Mutating a nanobody against the enamine deaminase RidA

The target was RidA, an enamine deaminase from Pseudomonadota: MSKIERLRLPEDDATFGSNRIFDLFQYSPAVTANGLVFVAGQIGLRADGSIPEDSKEQIEVAFRRIEAVLQHLDLDFTDVVELVSYHVDIGSQLATFREVKERYIRSDFPAWTILGVASLARPELIVEIKVVAATRK

The starting binder was a nanobody of 119 residues: QVQLQESGGGLVQAGGSLRLSCAASGSTSGIIDMGWYRQAPGKLRELVAAIARNGRTYYADSVKGRFTISRDNAKNTVYLQMNSLKAEDTAVYYCNAFALEGGKIYDYWGQGTQVTVSS

Predicted structure:
Amino acid sequence: MSKIERLRLPEDDATFGSNRIFDLFQYSPAVTANGLVFVAGQIGLRADGSIPEDSKEQIEVAFRRIEAVLQHLDLDFTDVVELVSYHVDIGSQLATFREVKERYIRSDFPAWTILGVASLARPELIVEIKVVAATRK
Amino acid sequence: QVQLQESGGGLVQAGGSLRLSCAASGSTSGIIDMGWYRQAPGKLRELVAAIARNGRTYYADSVKGRFTISRDNAKNTVYLQMNSLKAEDTAVYYCNAFALEGGKIYDYWGQGTQVTVSS
């Protein structure tokens, strides 16, 4: 029988900085159920509250946040089975996004859905990335 | 646009207290939470405390039990009561607000106020 587990990050996590956003908007960074980990969409938000203006850096921060969630669960990107990426102005980003994605996902490629969207929740955001991972064993 | 103005910083002896204020002006109806970050010399900026419009609070572990955040919705002002101050609380304290405007979340920052805790 599977247990539902909701991740809470350390209050001083080096990548996220705090659980403020999760507490204010009442959601979890990740939820594990039935052998799958559902990672909330991650954005290019630094621990100090800033969002990079440079698109490559913003994409890198989003991937770094996913990596941090996976690491807290003793997983890595080879455990990711599905990736959905949402892009403001996808035509200007695709090459840069693929370059960064290649550095984090080198094998065991997930199912990938890629979408252009009119906007994301904050005006500075160009990308949001949602993943589902499988727990080991 | 939202403008944030901090006040109440200064020099205080260890063990003492200070009360910081942050007043929001401009397009304030969309503010959904306000809070305080701090940055000590040579360190990264860190969240200290936050309070949502509905009264829900967050505190960093390092300040729990010593600091209290509160808000006056009528004045669009938040307060940080800092008790039992320690040398490690010395930092510039920045007010921060999230606002929901036109379906998007905006992040606003004050200019900062210096808090210095002397031995």
């Amino acid at each position: 029988m599977s247990k539902i587990e909701r991740l809470r990050l350390p209050e001083d996590d080096a990548t996220f900085g705090s659980n403020r956003i999760f507490d204010l908007f009442q959601y979890s960074p990740a939820v594990t159920a039935n052998g799958l980990v559902f990672v909330a969409g991650q954005i290019g938000l630094r621990a100090d509250g800033s969002i990079p203006e440079d698109s490559k850096e913003q994409i890198e921060v989003a991937f770094r946040r996913i990596e941090a969630v996976l690491q807290h669960l003793d997983l890595d990107f080879t455990d990711v089975v599905e990736l959905v990426s949402y892009h403001v102005d996808i035509g200007s980003q695709l090459a840069t996004f693929r370059e960064v994605k290649e550095r984090y996902i080198r094998s065991d490629f997930p199912a990938w859905t890629i979408l252009g969207v009119a906007s994301l929740a904050r005006p500075e955001l160009i990308v949001e990335i949602k993943v589902v991972a499988a727990t080991r064993k | 646009q939202v403008q944030l103005q901090e006040s109440g910083g200064g020099l205080v002896q260890a063990g003492g207290s200070l009360r910081l204020s942050c007043a929001a002006s401009g397009s304030t109806s969309g503010i959904i939470d306000m809070g305080w970050y701090r940055q000590a010399p040579g360190k990264l900026r860190e969240l200290v405390a936050a309070i949502a419009r509905n009264g829900r609070t967050y505190y960093a572990d390092s300040v729990k039990g010593r600091f209290t955040i509160s808000r006056d919705n009528a004045k669009n002002t938040v307060y940080l009561q800092m008790n039992s101050l320690k040398a490690e609380d010395t930092a510039v304290y920045y007010c921060n607000a999230f606002a929901l405007e036109g379906g998007k979340i905006y992040d606003y920052w004050g200019q900062g106020t210096q808090v210095t805790v002397s031995s």

The site on RidA comprised a helical stretch (R20, I21, D23, L24, F25) and loop residues including E11, D12, S18, A47 to S50 and S119 to E124. Numbering runs sequentially along each chain and follows no antibody scheme. All structures and binding effects here came from computation rather than experiment. Each candidate was made from the best design so far, the template.

The first candidate combined D to K at position 33, A to Y at 52 and G to L at 103. In CDR1, D33 had formed a salt bridge with target R20 and rested against L24; A52 had grazed target L24, and G103 had no stable contact. The predicted interaction was greatly weakened, and no reliable binding pose emerged. Lysine beside an arginine could be repulsive, but no single mutation could be blamed.

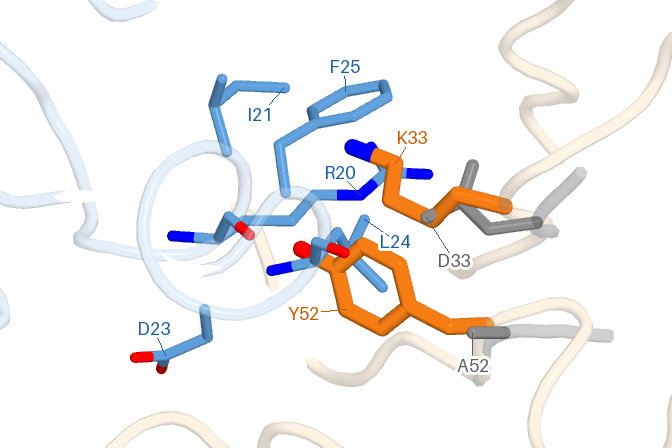
D to K at 33 and A to Y at 52, overlaid on the template's pose, with old side chains gray, new ones orange and target residues, including R20 and L24, blue. Dashes in these pictures mark polar contacts in a single prediction; the text follows the consensus of the predictions, so the two can differ.

Next came Y to G at position 58, G to D at 103 and I to K at 105. Y58 had lain against target S18, while I105 in CDR3 had touched target F25 and R122 and hydrogen-bonded, backbone to backbone, with A121. This binder likely ranked far below the template. It could not be placed with confidence, perhaps because packing side chains had been lost.

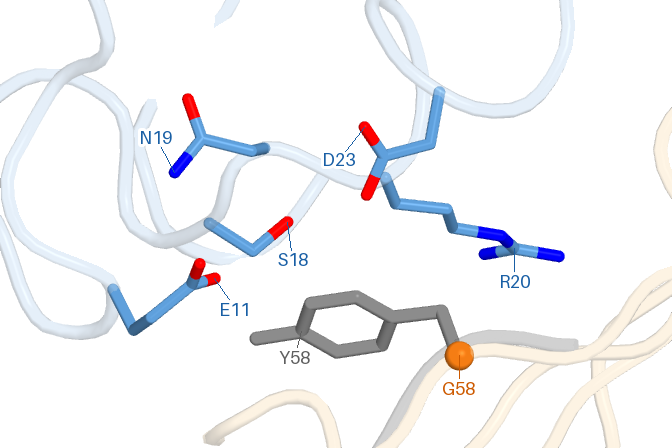
Y to G at 58, overlaid on the template's pose near target E11, S18 and R20.

G to D at position 35 replaced a CDR1 glycine that just reached target R20. Taken alone, it was predicted to bind far less tightly, with no dependable pose. Despite the complementary charge, there may have been no room for a side chain.

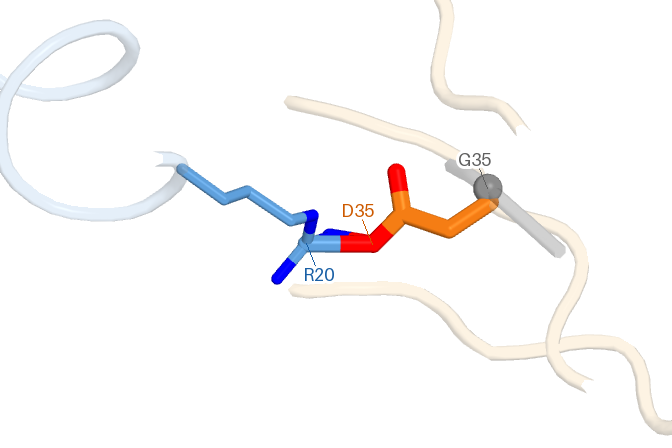
G to D at 35, beside target R20.

D to N at position 33 removed the charge that paired with target R20. The modelled interaction was essentially unaffected. Asparagine hydrogen-bonded to R20 and still met L24, while target R122 traded its contact with binder F98 for a salt bridge with binder D107. A neutral partner for R20 seemed sufficient.

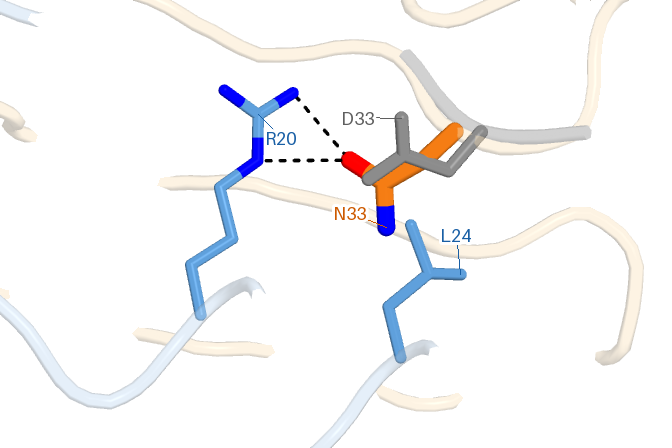
D to N at 33, with target R20 and L24.

G in place of D at position 33 took away the side chain that met target R20 and L24. This did almost nothing to predicted binding. Glycine only skimmed both residues, and binder Y58 gained a hydrogen bond to the backbone of target E11. Apparently the salt bridge brought little net benefit.

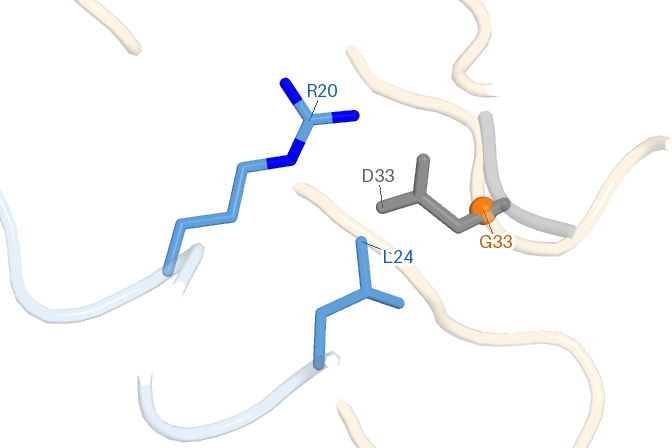
D to G at 33, with target R20 and L24.

D to E at position 107 lengthened a CDR3 residue that had brushed target G49 and R122. The target was expected to be held more weakly. Glutamate did form a salt bridge with R122, so the contacts left the decline unexplained.

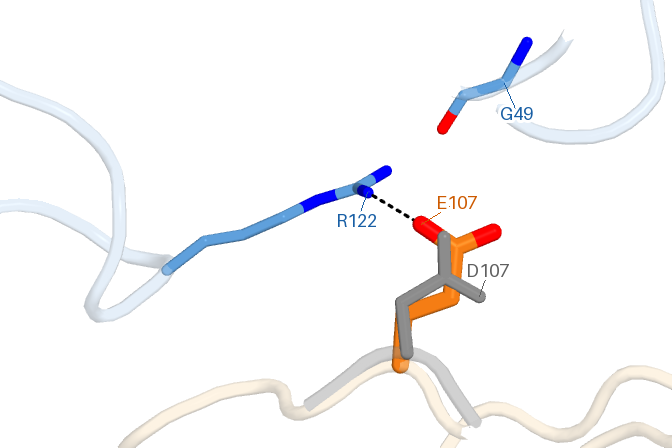
D to E at 107, with target G49 and R122.

G to N at position 103 altered a CDR3 residue with no lasting target contact. The computed interaction was preserved. Asparagine found no partner either, suggesting a position outside the interface, although binder D107 gained a salt bridge with target R122.

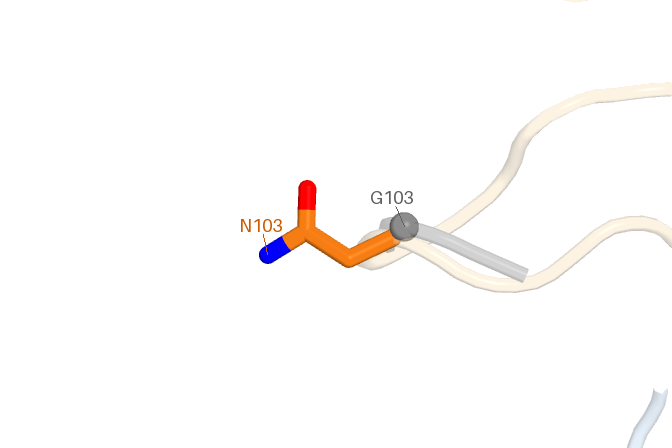
G to N at 103, with no target residue near enough to draw.

I to D at position 105 put a carboxylate where isoleucine had met target F25, A121 and R122. The candidate likely fell far below the template as a binder, and its pose was uncertain. Burying a charge against the ring of F25 was probably costly.

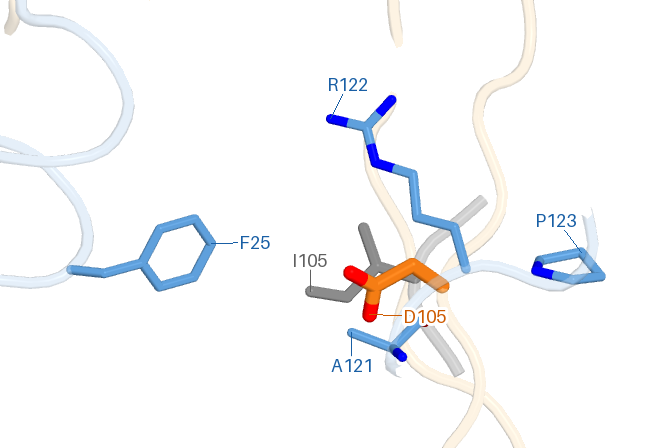
I to D at 105, among target F25, A121, R122 and P123.

Another candidate joined F to L at position 98, I to V at 105 and D to P at 107. F98 had sat against target R20, I21 and R122, that last arginine also being within reach of I105 and D107. The prediction was for much looser binding, without a trustworthy pose. Smaller hydrophobic residues might have left gaps, or proline might have distorted CDR3.

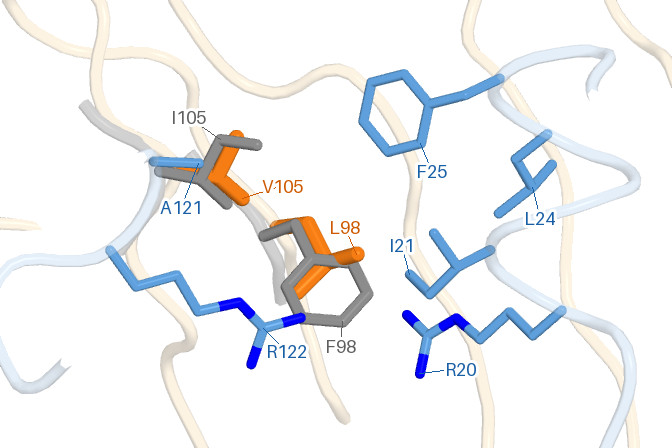
I to V at 105 and F to L at 98, near target R20, I21, F25 and R122.

G to E at position 35 changed the glycine at the edge of target R20 again. The modelled interaction was strongly disfavoured. Glutamate hardly engaged R20, and binder N96 lost its hydrogen bond to that arginine. Both acids tried here probably crowded the space around R20.

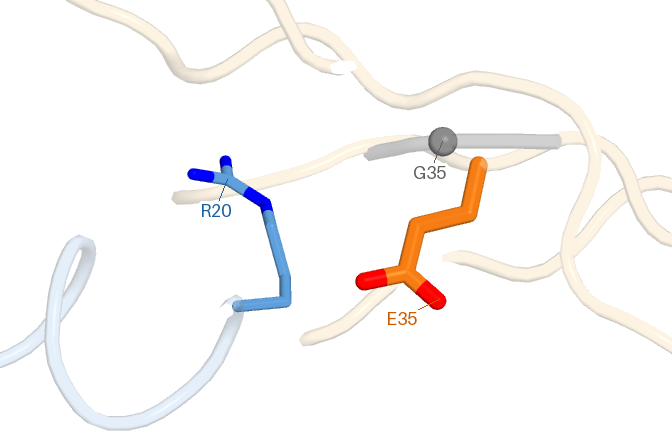
G to E at 35, beside target R20.

Y to V at position 58, F to W at 98 and D to W at 107 came together. Y58 had touched target S18, F98 had touched R20, I21 and R122, and D107 had grazed G49 and R122. The combination reduced predicted binding. On the target, W98 met I21, L24 and F25, W107 met G49 and R122, and V58 scarcely reached R20 and D23. The new aromatic contacts may not have repaid the packing lost at S18 and R20.

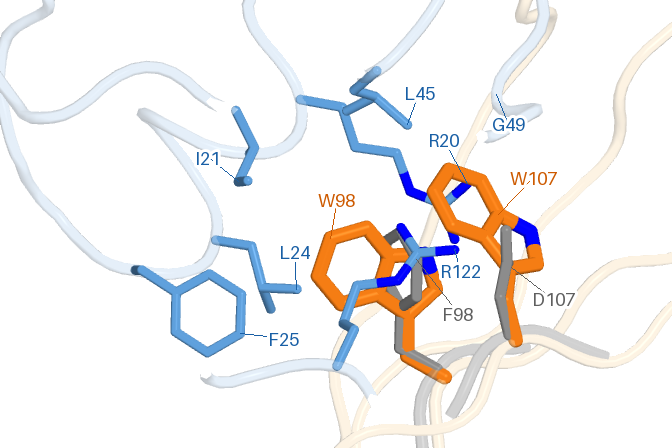
F to W at 98 and D to W at 107, near target I21, L24, F25, G49 and R122.

D to Y at position 33 swapped the partner of target R20 and L24 for an aromatic ring. The expected hold on the target was far weaker, and no convincing pose was found. Since asparagine and glycine had been tolerated, bulk was a likelier cause than lost charge.

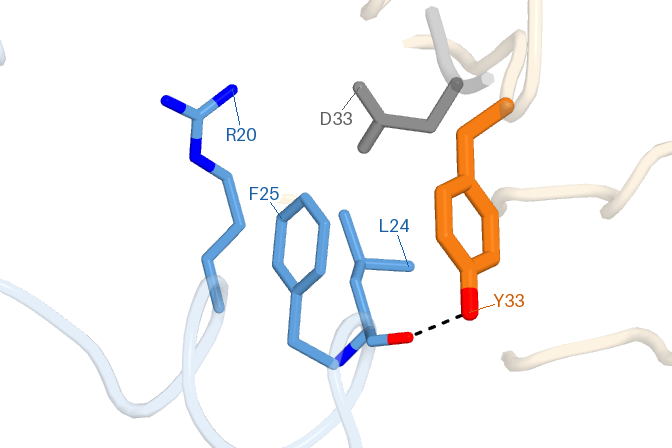
D to Y at 33, with target R20, L24 and F25.

K to L at position 104, still on the starting design, replaced a CDR3 lysine that leaned on target P123. The predicted interaction was strengthened, and this became the template. Leucine settled against target A121, and binder I32 picked up target L24. A nonpolar side chain plausibly suited this alanine- and proline-bearing loop better.

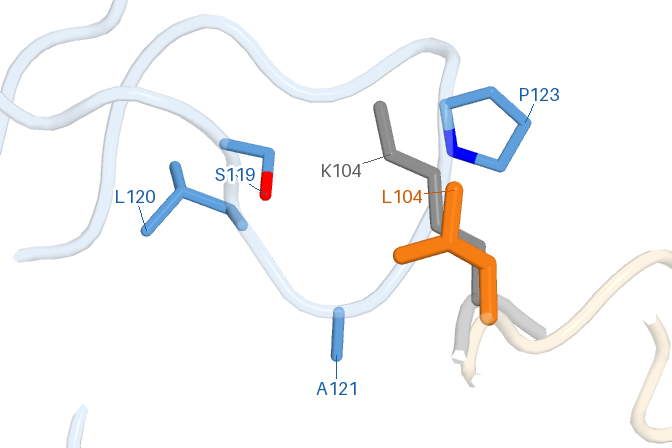
K to L at 104, with target S119, L120, A121 and P123.

On that background, D to S at position 33 shortened the residue facing target R20 and L24. The binder likely ranked above the template, and the serine was carried forward. It hydrogen-bonded to R20 and kept the L24 contact, while binder Y58 gained a hydrogen bond to target E11 and binder I105 made firmer contact with target R122. Serine seemed to offer a polar partner without crowding.

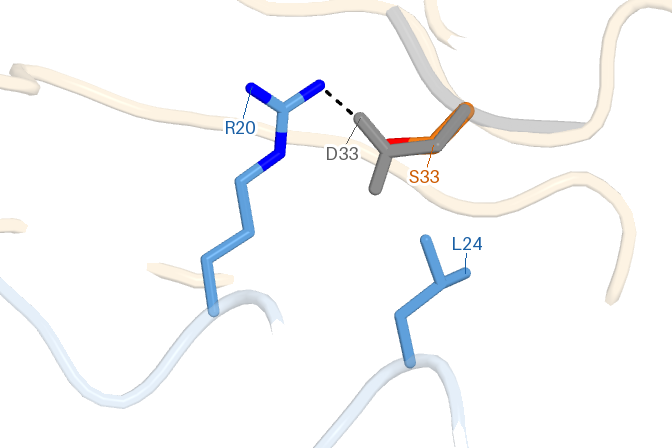
D to S at 33, with target R20 and L24.

The next candidate carried M to V at position 34, L to I at 100 and E to Q at 101. M34 had only grazed target R20, and the other two had no persistent contact. It was predicted to bind more tightly, so all three were kept. The new residues touched no more than the old, and binder Y58 lost its recently gained bond to target E11. The contacts neither explained the gain nor singled out a mutation.

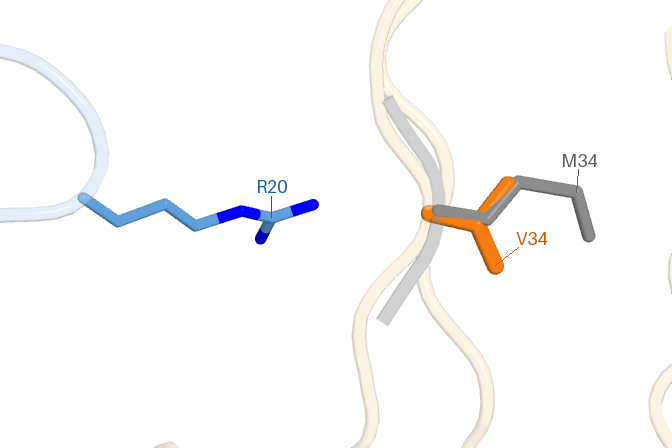
M to V at 34, beside target R20.

S to H at position 33 enlarged the residue that bonded to target R20 and touched L24. The computed interaction was heavily disfavoured. Histidine kept both contacts and also pressed on R20, which gained a hydrogen bond from binder Y37 but lost binder A50. Binder Y58 came away from target S18 and the E11 backbone. As with tyrosine, a ring here was probably too large.

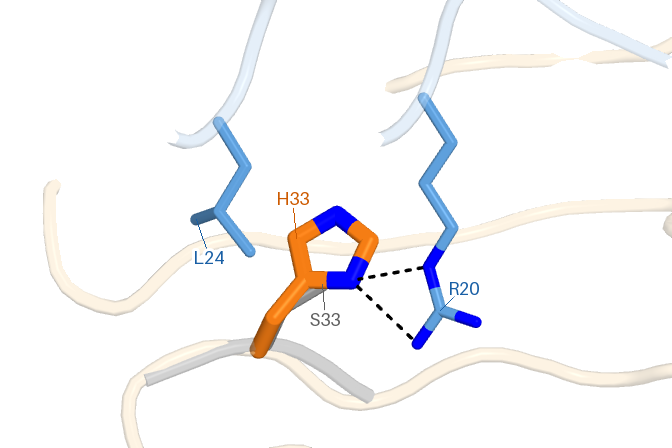
S to H at 33, with target R20 and L24.

Y to L at position 58 replaced the CDR2 tyrosine that lay on target S18 and hydrogen-bonded to the E11 backbone. This improved predicted binding and entered the template. Leucine packed against target R20, while framework residue L47 of the binder took up S18. Enclosing the arginine's aliphatic stem may have been worth more than the hydrogen bond.

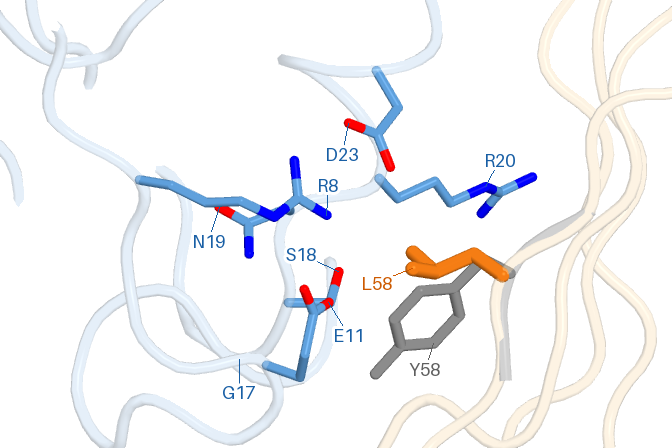
Y to L at 58, near target E11, S18 and R20.

D to S at position 107 removed a negative charge that now lay close to target E124. The target was predicted to be held far more weakly, so aspartate stayed. Serine barely reached target R122. Binder Y37 gained a hydrogen bond to target R20, but binder R45 lost its bond to the target D48 backbone and binder L104 left target A121. Aspartate may have helped position CDR3 despite the apparent repulsion.

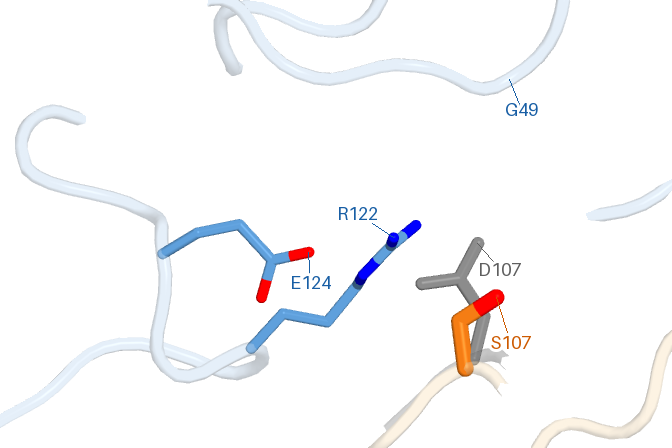
D to S at 107, with target G49, R122 and E124.

The best design carried S33, V34, L58, I100, Q101 and L104, and was predicted to bind far better than the start: QVQLQESGGGLVQAGGSLRLSCAASGSTSGIISVGWYRQAPGKLRELVAAIARNGRTLYADSVKGRFTISRDNAKNTVYLQMNSLKAEDTAVYYCNAFAIQGGLIYDYWGQGTQVTVSS

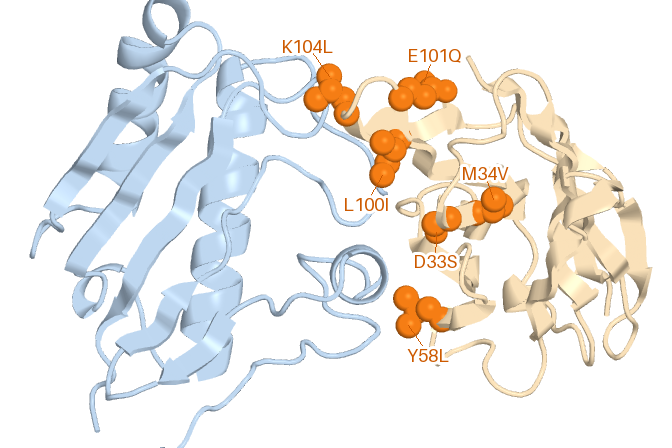
The final complex, with the target pale blue, the binder pale orange and side chains that differ from the start as orange spheres.

The predictions favoured a binder that surrounded target R20 without crowding it: compact hydrogen-bonding residues at 33 and 96, glycine at 35, and nonpolar packing from L47, A50, L58 and F98. They also favoured hydrophobic cover for target I21, L24 and F25, supplied by binder I32, F98 and I105, and for the target loop from A121 to P123, supplied by binder L104, I105 and Y106. Framework residues R45 and W109 held target D48 and G49, and aspartate did better at binder position 107 than glutamate or serine. The changes to avoid were rings at 33, acids at 35 and a charge at 105. Charge pairing alone was a poor guide, since neither adding a salt bridge nor removing a repulsion ensured better predicted binding.